The target is an MmcQ/YjbR family DNA-binding protein from Actinomycetes: MITEDTARELALALPGAIEQDHHGFPSFRVNGRIFATLPQPDRLRAMLDEPEIRTAASEHPEACTEYYWGKRLACVEIDLAGTDAELVRDLLAQAWEHQAHR

The starting binder is a nanobody, numbered sequentially along its chain: EVQLVESGGGLVQPGGSLRLSCAASGFIVGLRPMGWFRQAPGQEREFVALISSTGSRTDYSDSARGRFTISRDNAKNTVYLQMNSLKPEDTGVYFCAALVFLLRSGGYPAKYWGQGTQVTVSS

The two are predicted to dock like this:
């Protein structure tokens, strides 16, 4: 279990990361691109590529769920109550890397 | 582009030591778990060592534990494998890998691979 504040701190520790409002909830961006959001205090969304989303969901089904926007696999949704800081750090770093190099 | 370039391999006598380096570009080493793998001729590539993204956890294969040490220098974006007490069965091509993340199932899926560096331990 980790808190919203811990998830925020982990996201903002990444190089060039900034927090901005996204339709009423926090988003975390690098080079203007969203790599993560906190749509609810206990729900973190990380913008990984599709293979990484599927791997996270299959290996950590207690906390990670494939999240779809319409028909498109969009991100991994992370239940902060069911995970730890190490996994969240790694997922955020991979999402950041995916977006920072686009 | 992502590149992993291994160096430091060579020919060494049994009982000797080598230090392998893996210089990374295109991503930040300190933000991703990293690993070393090796492949002998006619065999599958096997896990040797890993280091977590924070550096707080390391793990080794049974054959490497006690003899090999994985480390990194984030300022140089480089991962190392110190190999001591080398044996002929350590002969093979050693690959640096950037891992997806540490799996609970114990697998080590890699996203990026280096081209490898040859280590030969001859009796």
């Amino acid at each position: 279990m980790i808190t919203e504040d811990t998830a925020r701190e982990l996201a903002l520790a990444l190089p060039g990361a900034i927090e901005q409002d996204h339709h009423g909830f926090p988003s975390f961006r690098v080079n203007g691109r969203i790599f993560a959001t906190l749509p609810q205090p206990d729900r973190l969304r990380a913008m990984l590529d599709e293979p990484e989303i599927r791997t996270a969901a299959s290996e950590h089904p207690e906390a990670c769920t494939e999240y779809y926007w319409g028909k498109r696999l969009a991100c991994v949704e992370i239940d902060l109550a069911g995970t730890d800081a190490e996994l969240v750090r790694d997922l955020l770093a991979q999402a950041w890397e995916h977006q920072a190099h686009r | 582009e992502v590149q992993l370039v291994e160096s430091g391999g060579g020919l060494v006598q049994p009982g000797g030591s080598l230090r392998l380096s893996c210089a990374a570009s295109g991503f930040i080493v300190g933000l991703r778990p990293m690993g070393w793998f090796r492949q002998a001729p006619g065999q599958e590539r096997e896990f040797v060592a890993l280091i977590s993204s924070t550096g707080s956890r390391t793990d080794y294969s049974d054959s490497a534990r006690g003899r090999f040490t994985i480390s990194r220098d984030n300022a140089k974006n480089t991962v190392y494998l110190q190999m001591n007490s080398l044996k002929p069965e350590d002969t093979g091509v050693y690959f640096c890998a950037a891992l997806v993340f540490l799996l609970r199932s114990g697998g080590y899926p890699a996203k990026y691979w280096g081209q490898g560096t040859q280590v030969t331990v001859s009796s």

The site is largely helical and rich in acidic residues. The binder's CDR1 rests I28 and L31 against target W96, while its R32 pairs with target E52 and E97. CDR2 meets target E86, R89 and D90. From CDR3, F101 nestles among target T55, A56, H60 and L91, and K111 forms salt bridges with target D49 and E52. All structures and binding effects here are computed, so experiments might tell a different story.

What happens if we swap Y to R at position 112, at the end of CDR3? The variant ranks worse than the starting design, which remains our baseline. The tyrosine only grazes target E97, but arginine finds no lasting partner, and binder R32 loses its contacts with target E52 and Q94. A nearby acid does not guarantee a salt bridge.

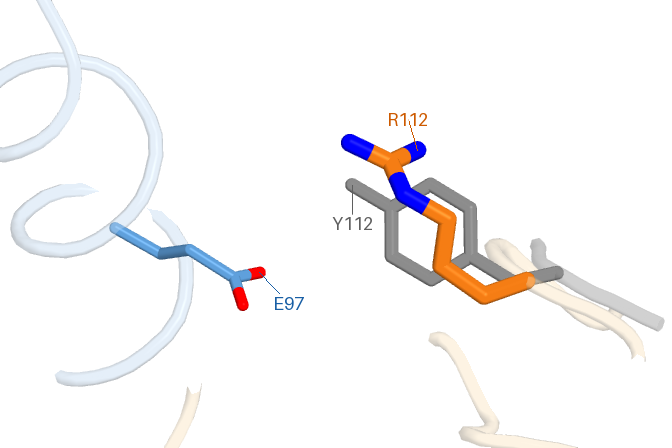
Y to R at position 112 near target E97, with the old side chain gray, the new one orange and target residues blue. Here and below, any dashes link polar atoms that lie close in one sampled model; the text counts only contacts that most of the models share.

How about F to R at position 101, in CDR3? Predicted binding is sharply reduced. The phenylalanine lies against target T55, A56, H60 and L91, whereas with arginine the binder cannot be placed reliably. This patch probably needs a nonpolar group, since burying a charge means stripping away its water.

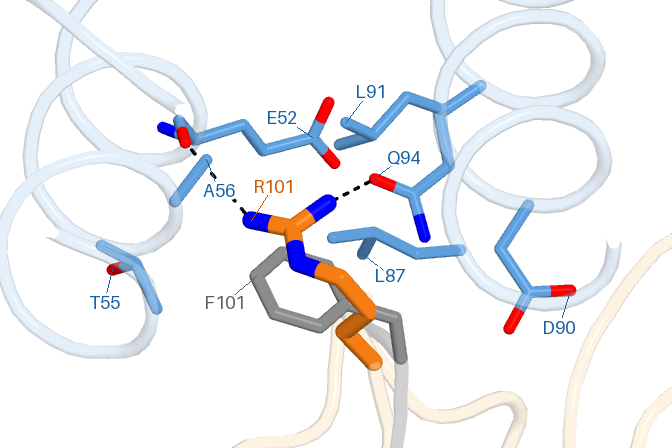
F to R at position 101, with target residues including T55, A56 and L91.

Further along CDR3, what does S to K at position 105 do? It is predicted to boost binding, and this variant becomes the baseline. Serine hydrogen-bonds to target E59; lysine instead lies along E59 and reaches the backbone of target S58. Its length may let it combine packing with a hydrogen bond.

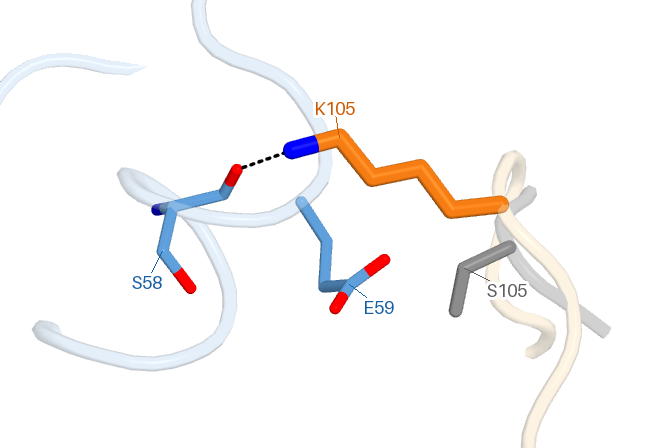
S to K at position 105, beside target S58 and E59.

What if one ring replaces another in CDR1, with F to H at position 27? The variant ranks far worse. Phenylalanine only brushes target E97 in the baseline, yet the more polar histidine leaves no dependable model of the complex. So light a contact does not explain the drop; the phenylalanine may help shape its own loop.

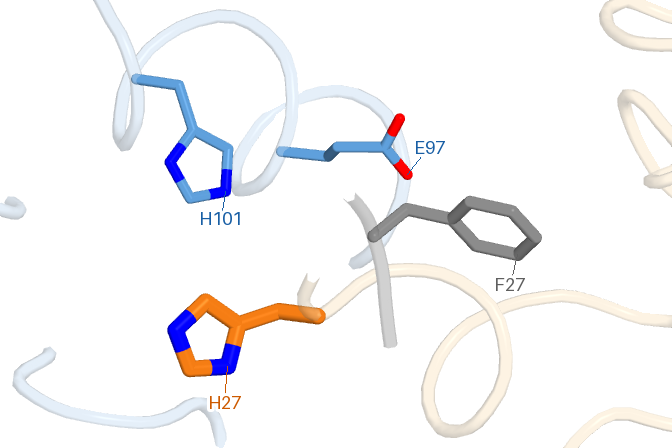
F to H at position 27, laid onto the earlier design's pose, near target E97 and H101.

What comes of combining P to N at position 33, V to T at position 100 and L to R at position 102? Predicted binding is improved, and all three swaps enter the baseline. In CDR1, N33 hydrogen-bonds to target D90, where proline simply rested. In CDR3, T100 stays against target E52 but lacks valine's backbone bond to target Q94. Binder R102 replaces leucine's faint contacts with salt bridges to target D84 and E86 and a backbone hydrogen bond to target H60. Binder R104 and Y108 also gain hydrogen bonds, to target E59 and E86 respectively. Polar partners plausibly suit this acidic surface, though no single swap can take the credit.

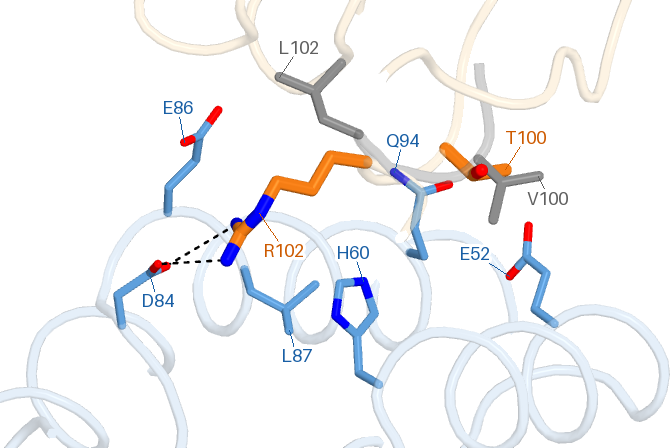
L to R at position 102 and V to T at position 100, with target residues including E52, H60, D84 and E86.

And R to F at position 102, on its own? This is predicted to be very harmful. The salt bridges and backbone bond give way to glancing contacts with target H60, L87 and D90, and the new bonds from binder R104 and Y108 vanish too. Arginine appears to support a polar network that neither leucine nor phenylalanine sustains, and it stays.

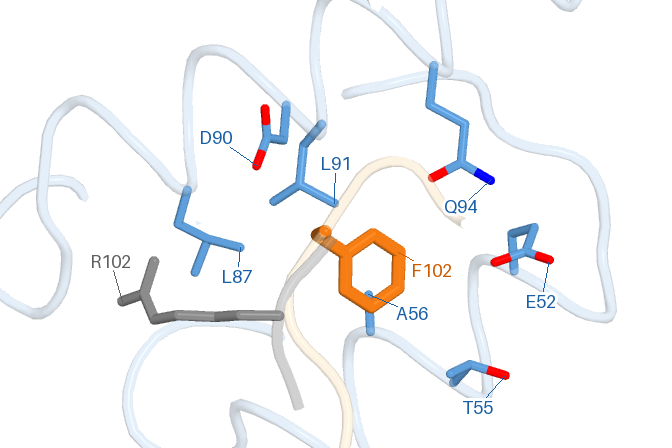
R to F at position 102, with target residues including L87, D90 and L91.

How does L to Q at position 99, near the start of CDR3, fare? It ranks worse. Both side chains merely skim target Q94, and binder F27 even gains packing against target E97, so the contacts do not account for the result.

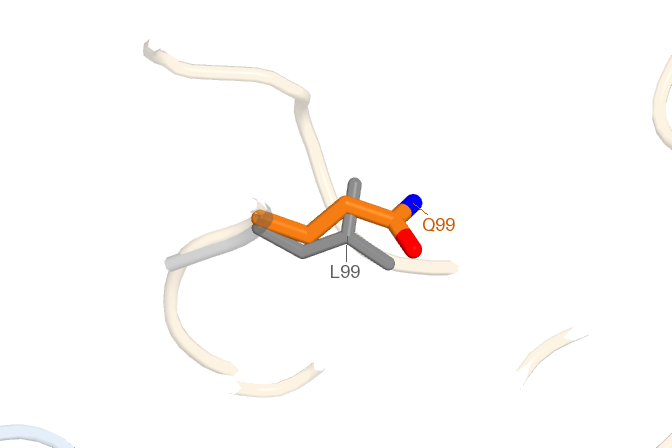
A close-up of L to Q at position 99.

Suppose we make F to R at position 27, K to H at position 111 and Y to R at position 112 together? The combination is predicted to diminish binding greatly. Binder H111 hydrogen-bonds to target E97 but gives up lysine's salt bridges to target D49 and E52, as might be expected of a mostly uncharged side chain. Binder R112 loses the hydrogen bond that tyrosine now makes to E97, while R27 trades a faint touch on E97 for faint touches on target P15, W96 and H101. Other binder contacts with target W96, D90 and R89 also go. The blame cannot be divided among the swaps.

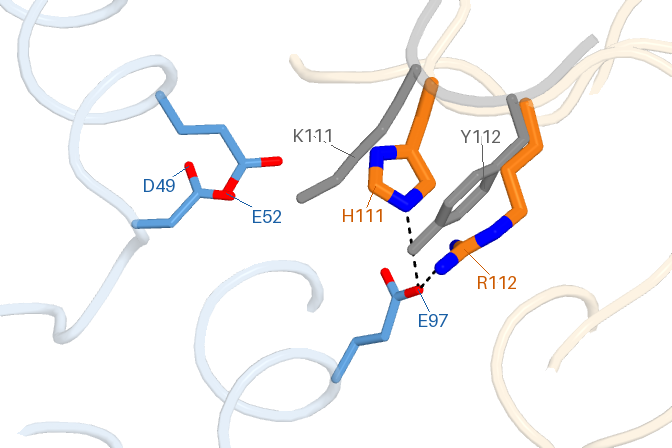
K to H at position 111 and Y to R at position 112, with target D49, E52 and E97.

What if we reverse an earlier swap, with K to S at position 105? Predicted binding is essentially unchanged, and the baseline keeps lysine. Neither residue now holds a steady contact with the target, which suggests that lysine's earlier advantage depended on the surrounding loop.

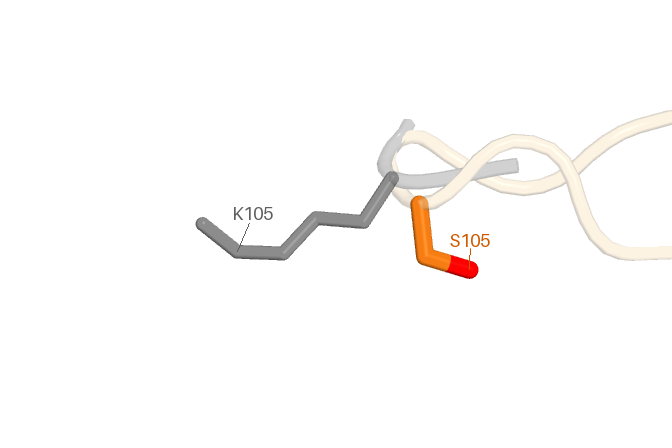
A close-up of K to S at position 105.

Back in CDR1, what follows from N to R at position 33? The variant ranks about the same, so asparagine stays. The hydrogen bond to target D90 fades to a light touch, and binder Y108 loses its bond to target E86. Binder F101 gains packing on target H60, which may compensate.

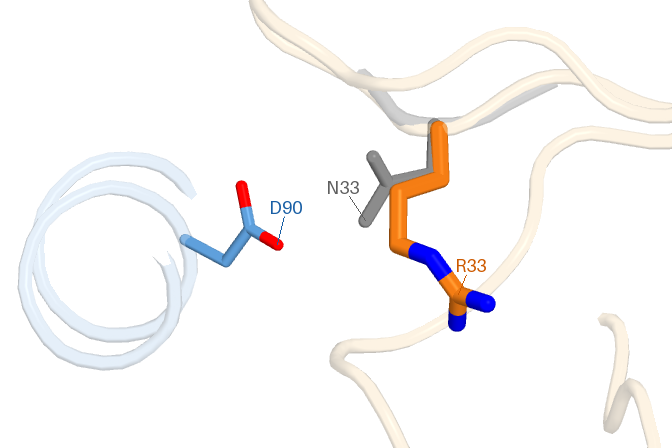
N to R at position 33, beside target D90.

What does a smaller side chain do, with T to A at position 100? The swap is predicted to be harmless, but brings no gain and is not kept. Threonine leans on target E52, whereas alanine just reaches target Q94, and binder F101 again picks up target H60. Threonine's packing seems dispensable in this setting.

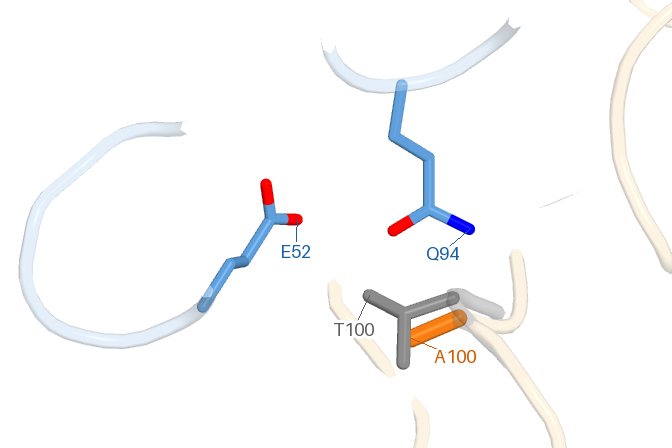
T to A at position 100, with target E52 and Q94.

How does CDR1 respond to L to N at position 31? Predicted binding is reduced. Leucine fits against target L14, P15 and W96, while asparagine only skirts these and A93. Although similar in size, a polar amide is probably a poor match for this hydrophobic patch.

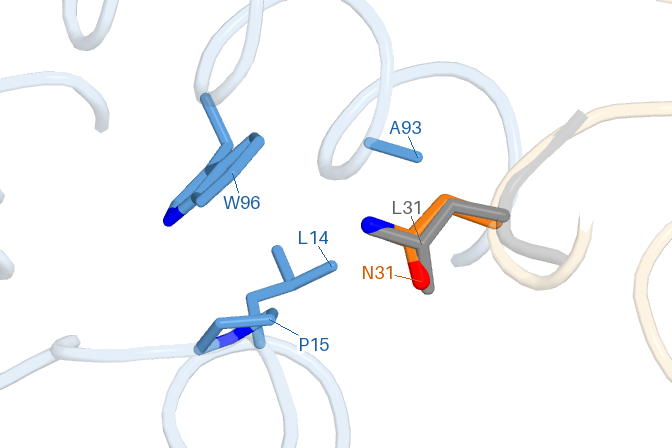
L to N at position 31, with target L14, P15, A93 and W96.

What about N to S at position 33? This variant ranks worse. The hydrogen bond to target D90 goes, as does the one between binder Y108 and target E86. Arginine loses both without penalty, so these bonds cannot be the whole explanation; serine may simply bring nothing in exchange.

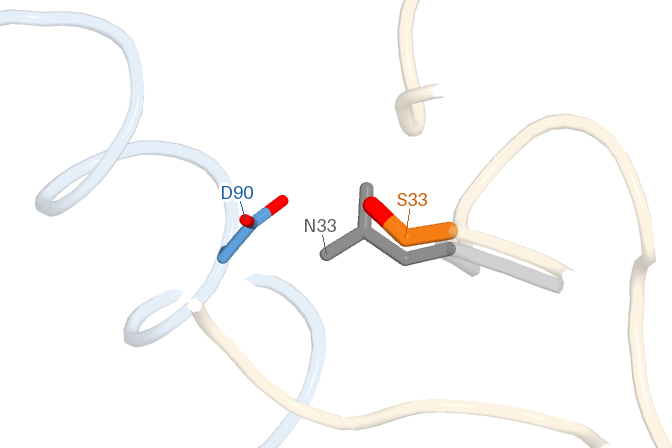
N to S at position 33, beside target D90.

Where does P to G at position 109, in CDR3, take us? It is predicted to be helpful, and glycine joins the baseline. Neither residue has a steady target contact, but binder F27 now settles against target E97, and binder F101 against target H60. Glycine's backbone freedom may let other residues seat themselves better.

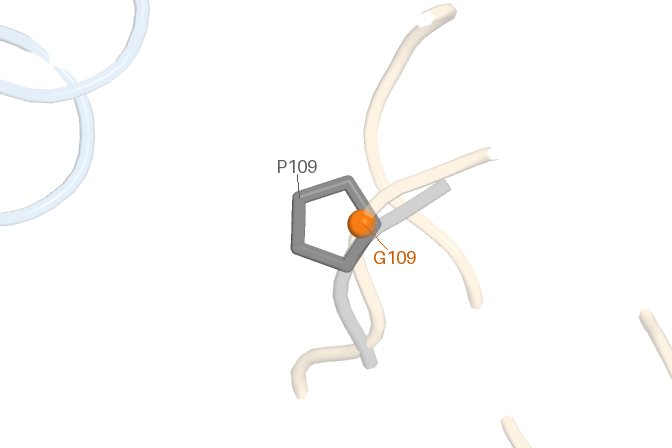
A close-up of P to G at position 109.

And G to T at position 26, in CDR1? The swap is predicted to diminish binding. Glycine's slight contact with target H101 disappears, and binder F27, R32 and T54 lose their packing on target E97, Q94 and R89 respectively. A branched residue may restrict the loop and shift the binder's fit.

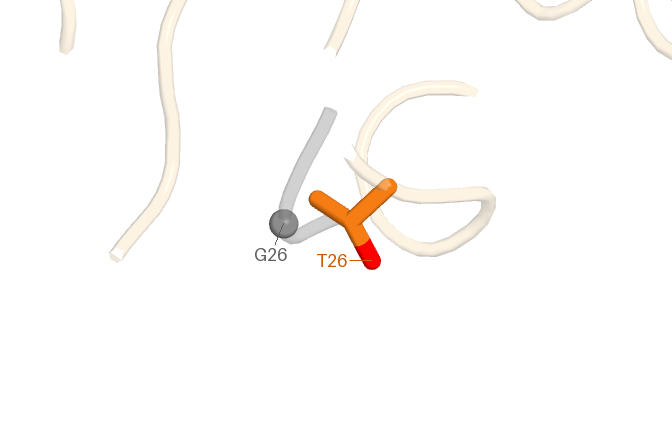
G to T at position 26, with the old binder laid onto the new pose.

What if we restore a starting residue, with T to V at position 100? It ranks worse, and threonine remains. In this baseline both residues lie against target Q94 and bond to it through their backbone, so the contacts leave the difference unexplained. Since alanine is tolerated earlier, valine's nonpolar bulk may matter more than the missing hydroxyl.

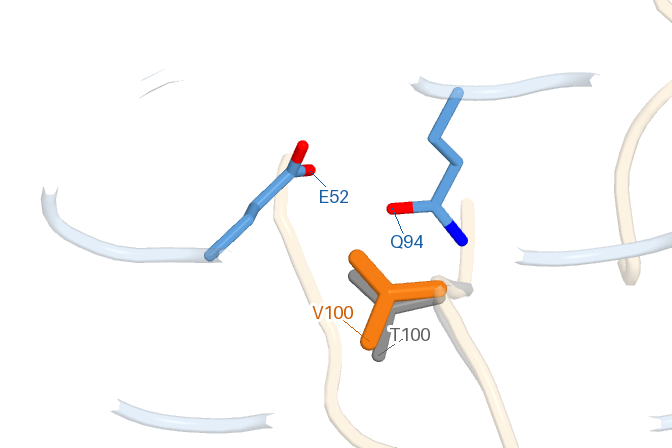
T to V at position 100, with target E52 and Q94.

How does a larger ring fare, with F to W at position 101? It is predicted to be harmful. Tryptophan keeps target T55, A56, L87, D90 and L91, and exchanges H60 for E52 and Q94. Meanwhile binder T100 loses its backbone bond to Q94, binder R32 switches from packing to hydrogen bonding there, and binder F27 loses its packing on target E97. The extra bulk probably disturbs its neighbors.

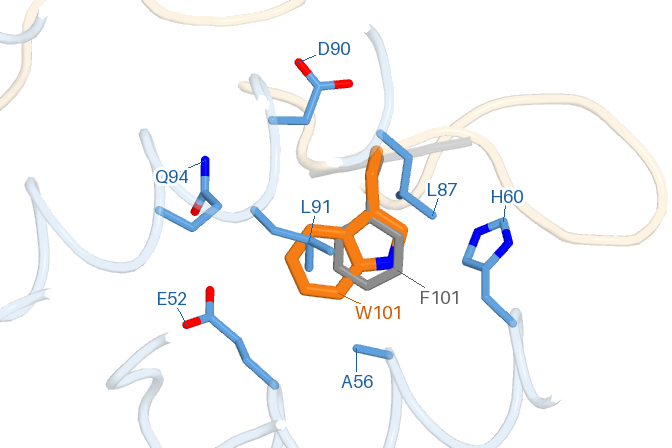
F to W at position 101, with target residues including E52, H60, L91 and Q94.

The best design carries P to N at position 33, V to T at position 100, L to R at position 102, S to K at position 105 and P to G at position 109. It ranks far better than the start and has a confidently predicted interface: EVQLVESGGGLVQPGGSLRLSCAASGFIVGLRNMGWFRQAPGQEREFVALISSTGSRTDYSDSARGRFTISRDNAKNTVYLQMNSLKPEDTGVYFCAALTFRLRKGGYGAKYWGQGTQVTVSS

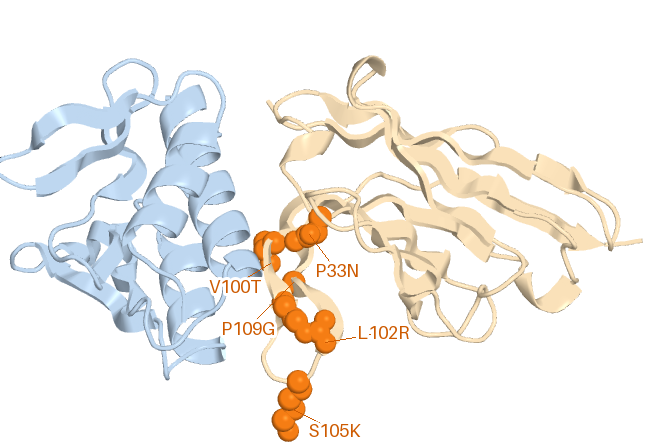
The final complex, with the target pale blue, the binder pale orange and side chains that differ from the start as orange spheres.

So what does this target want? The predictions favor nonpolar anchors surrounded by partners for its acids. The binder's anchors are phenylalanine at 101, in the patch around target A56, L87 and L91, and L31 with I28 against target W96. Binder R32, R57 and K111 supply positive charge to target E97, E86 and the D49 and E52 pair, while binder N33 and Y108 hydrogen-bond to target D90 and E86. Arginine is strongly preferred to phenylalanine at 102, although only its backbone bond to target H60 persists in the final model.

The predictions also favor binder F27, L99, threonine over valine at 100, and glycines at 26 and 109, perhaps for the loop shapes they allow. They argue against making the anchors polar, enlarging the ring at 101, or adding arginine merely because the target is acidic.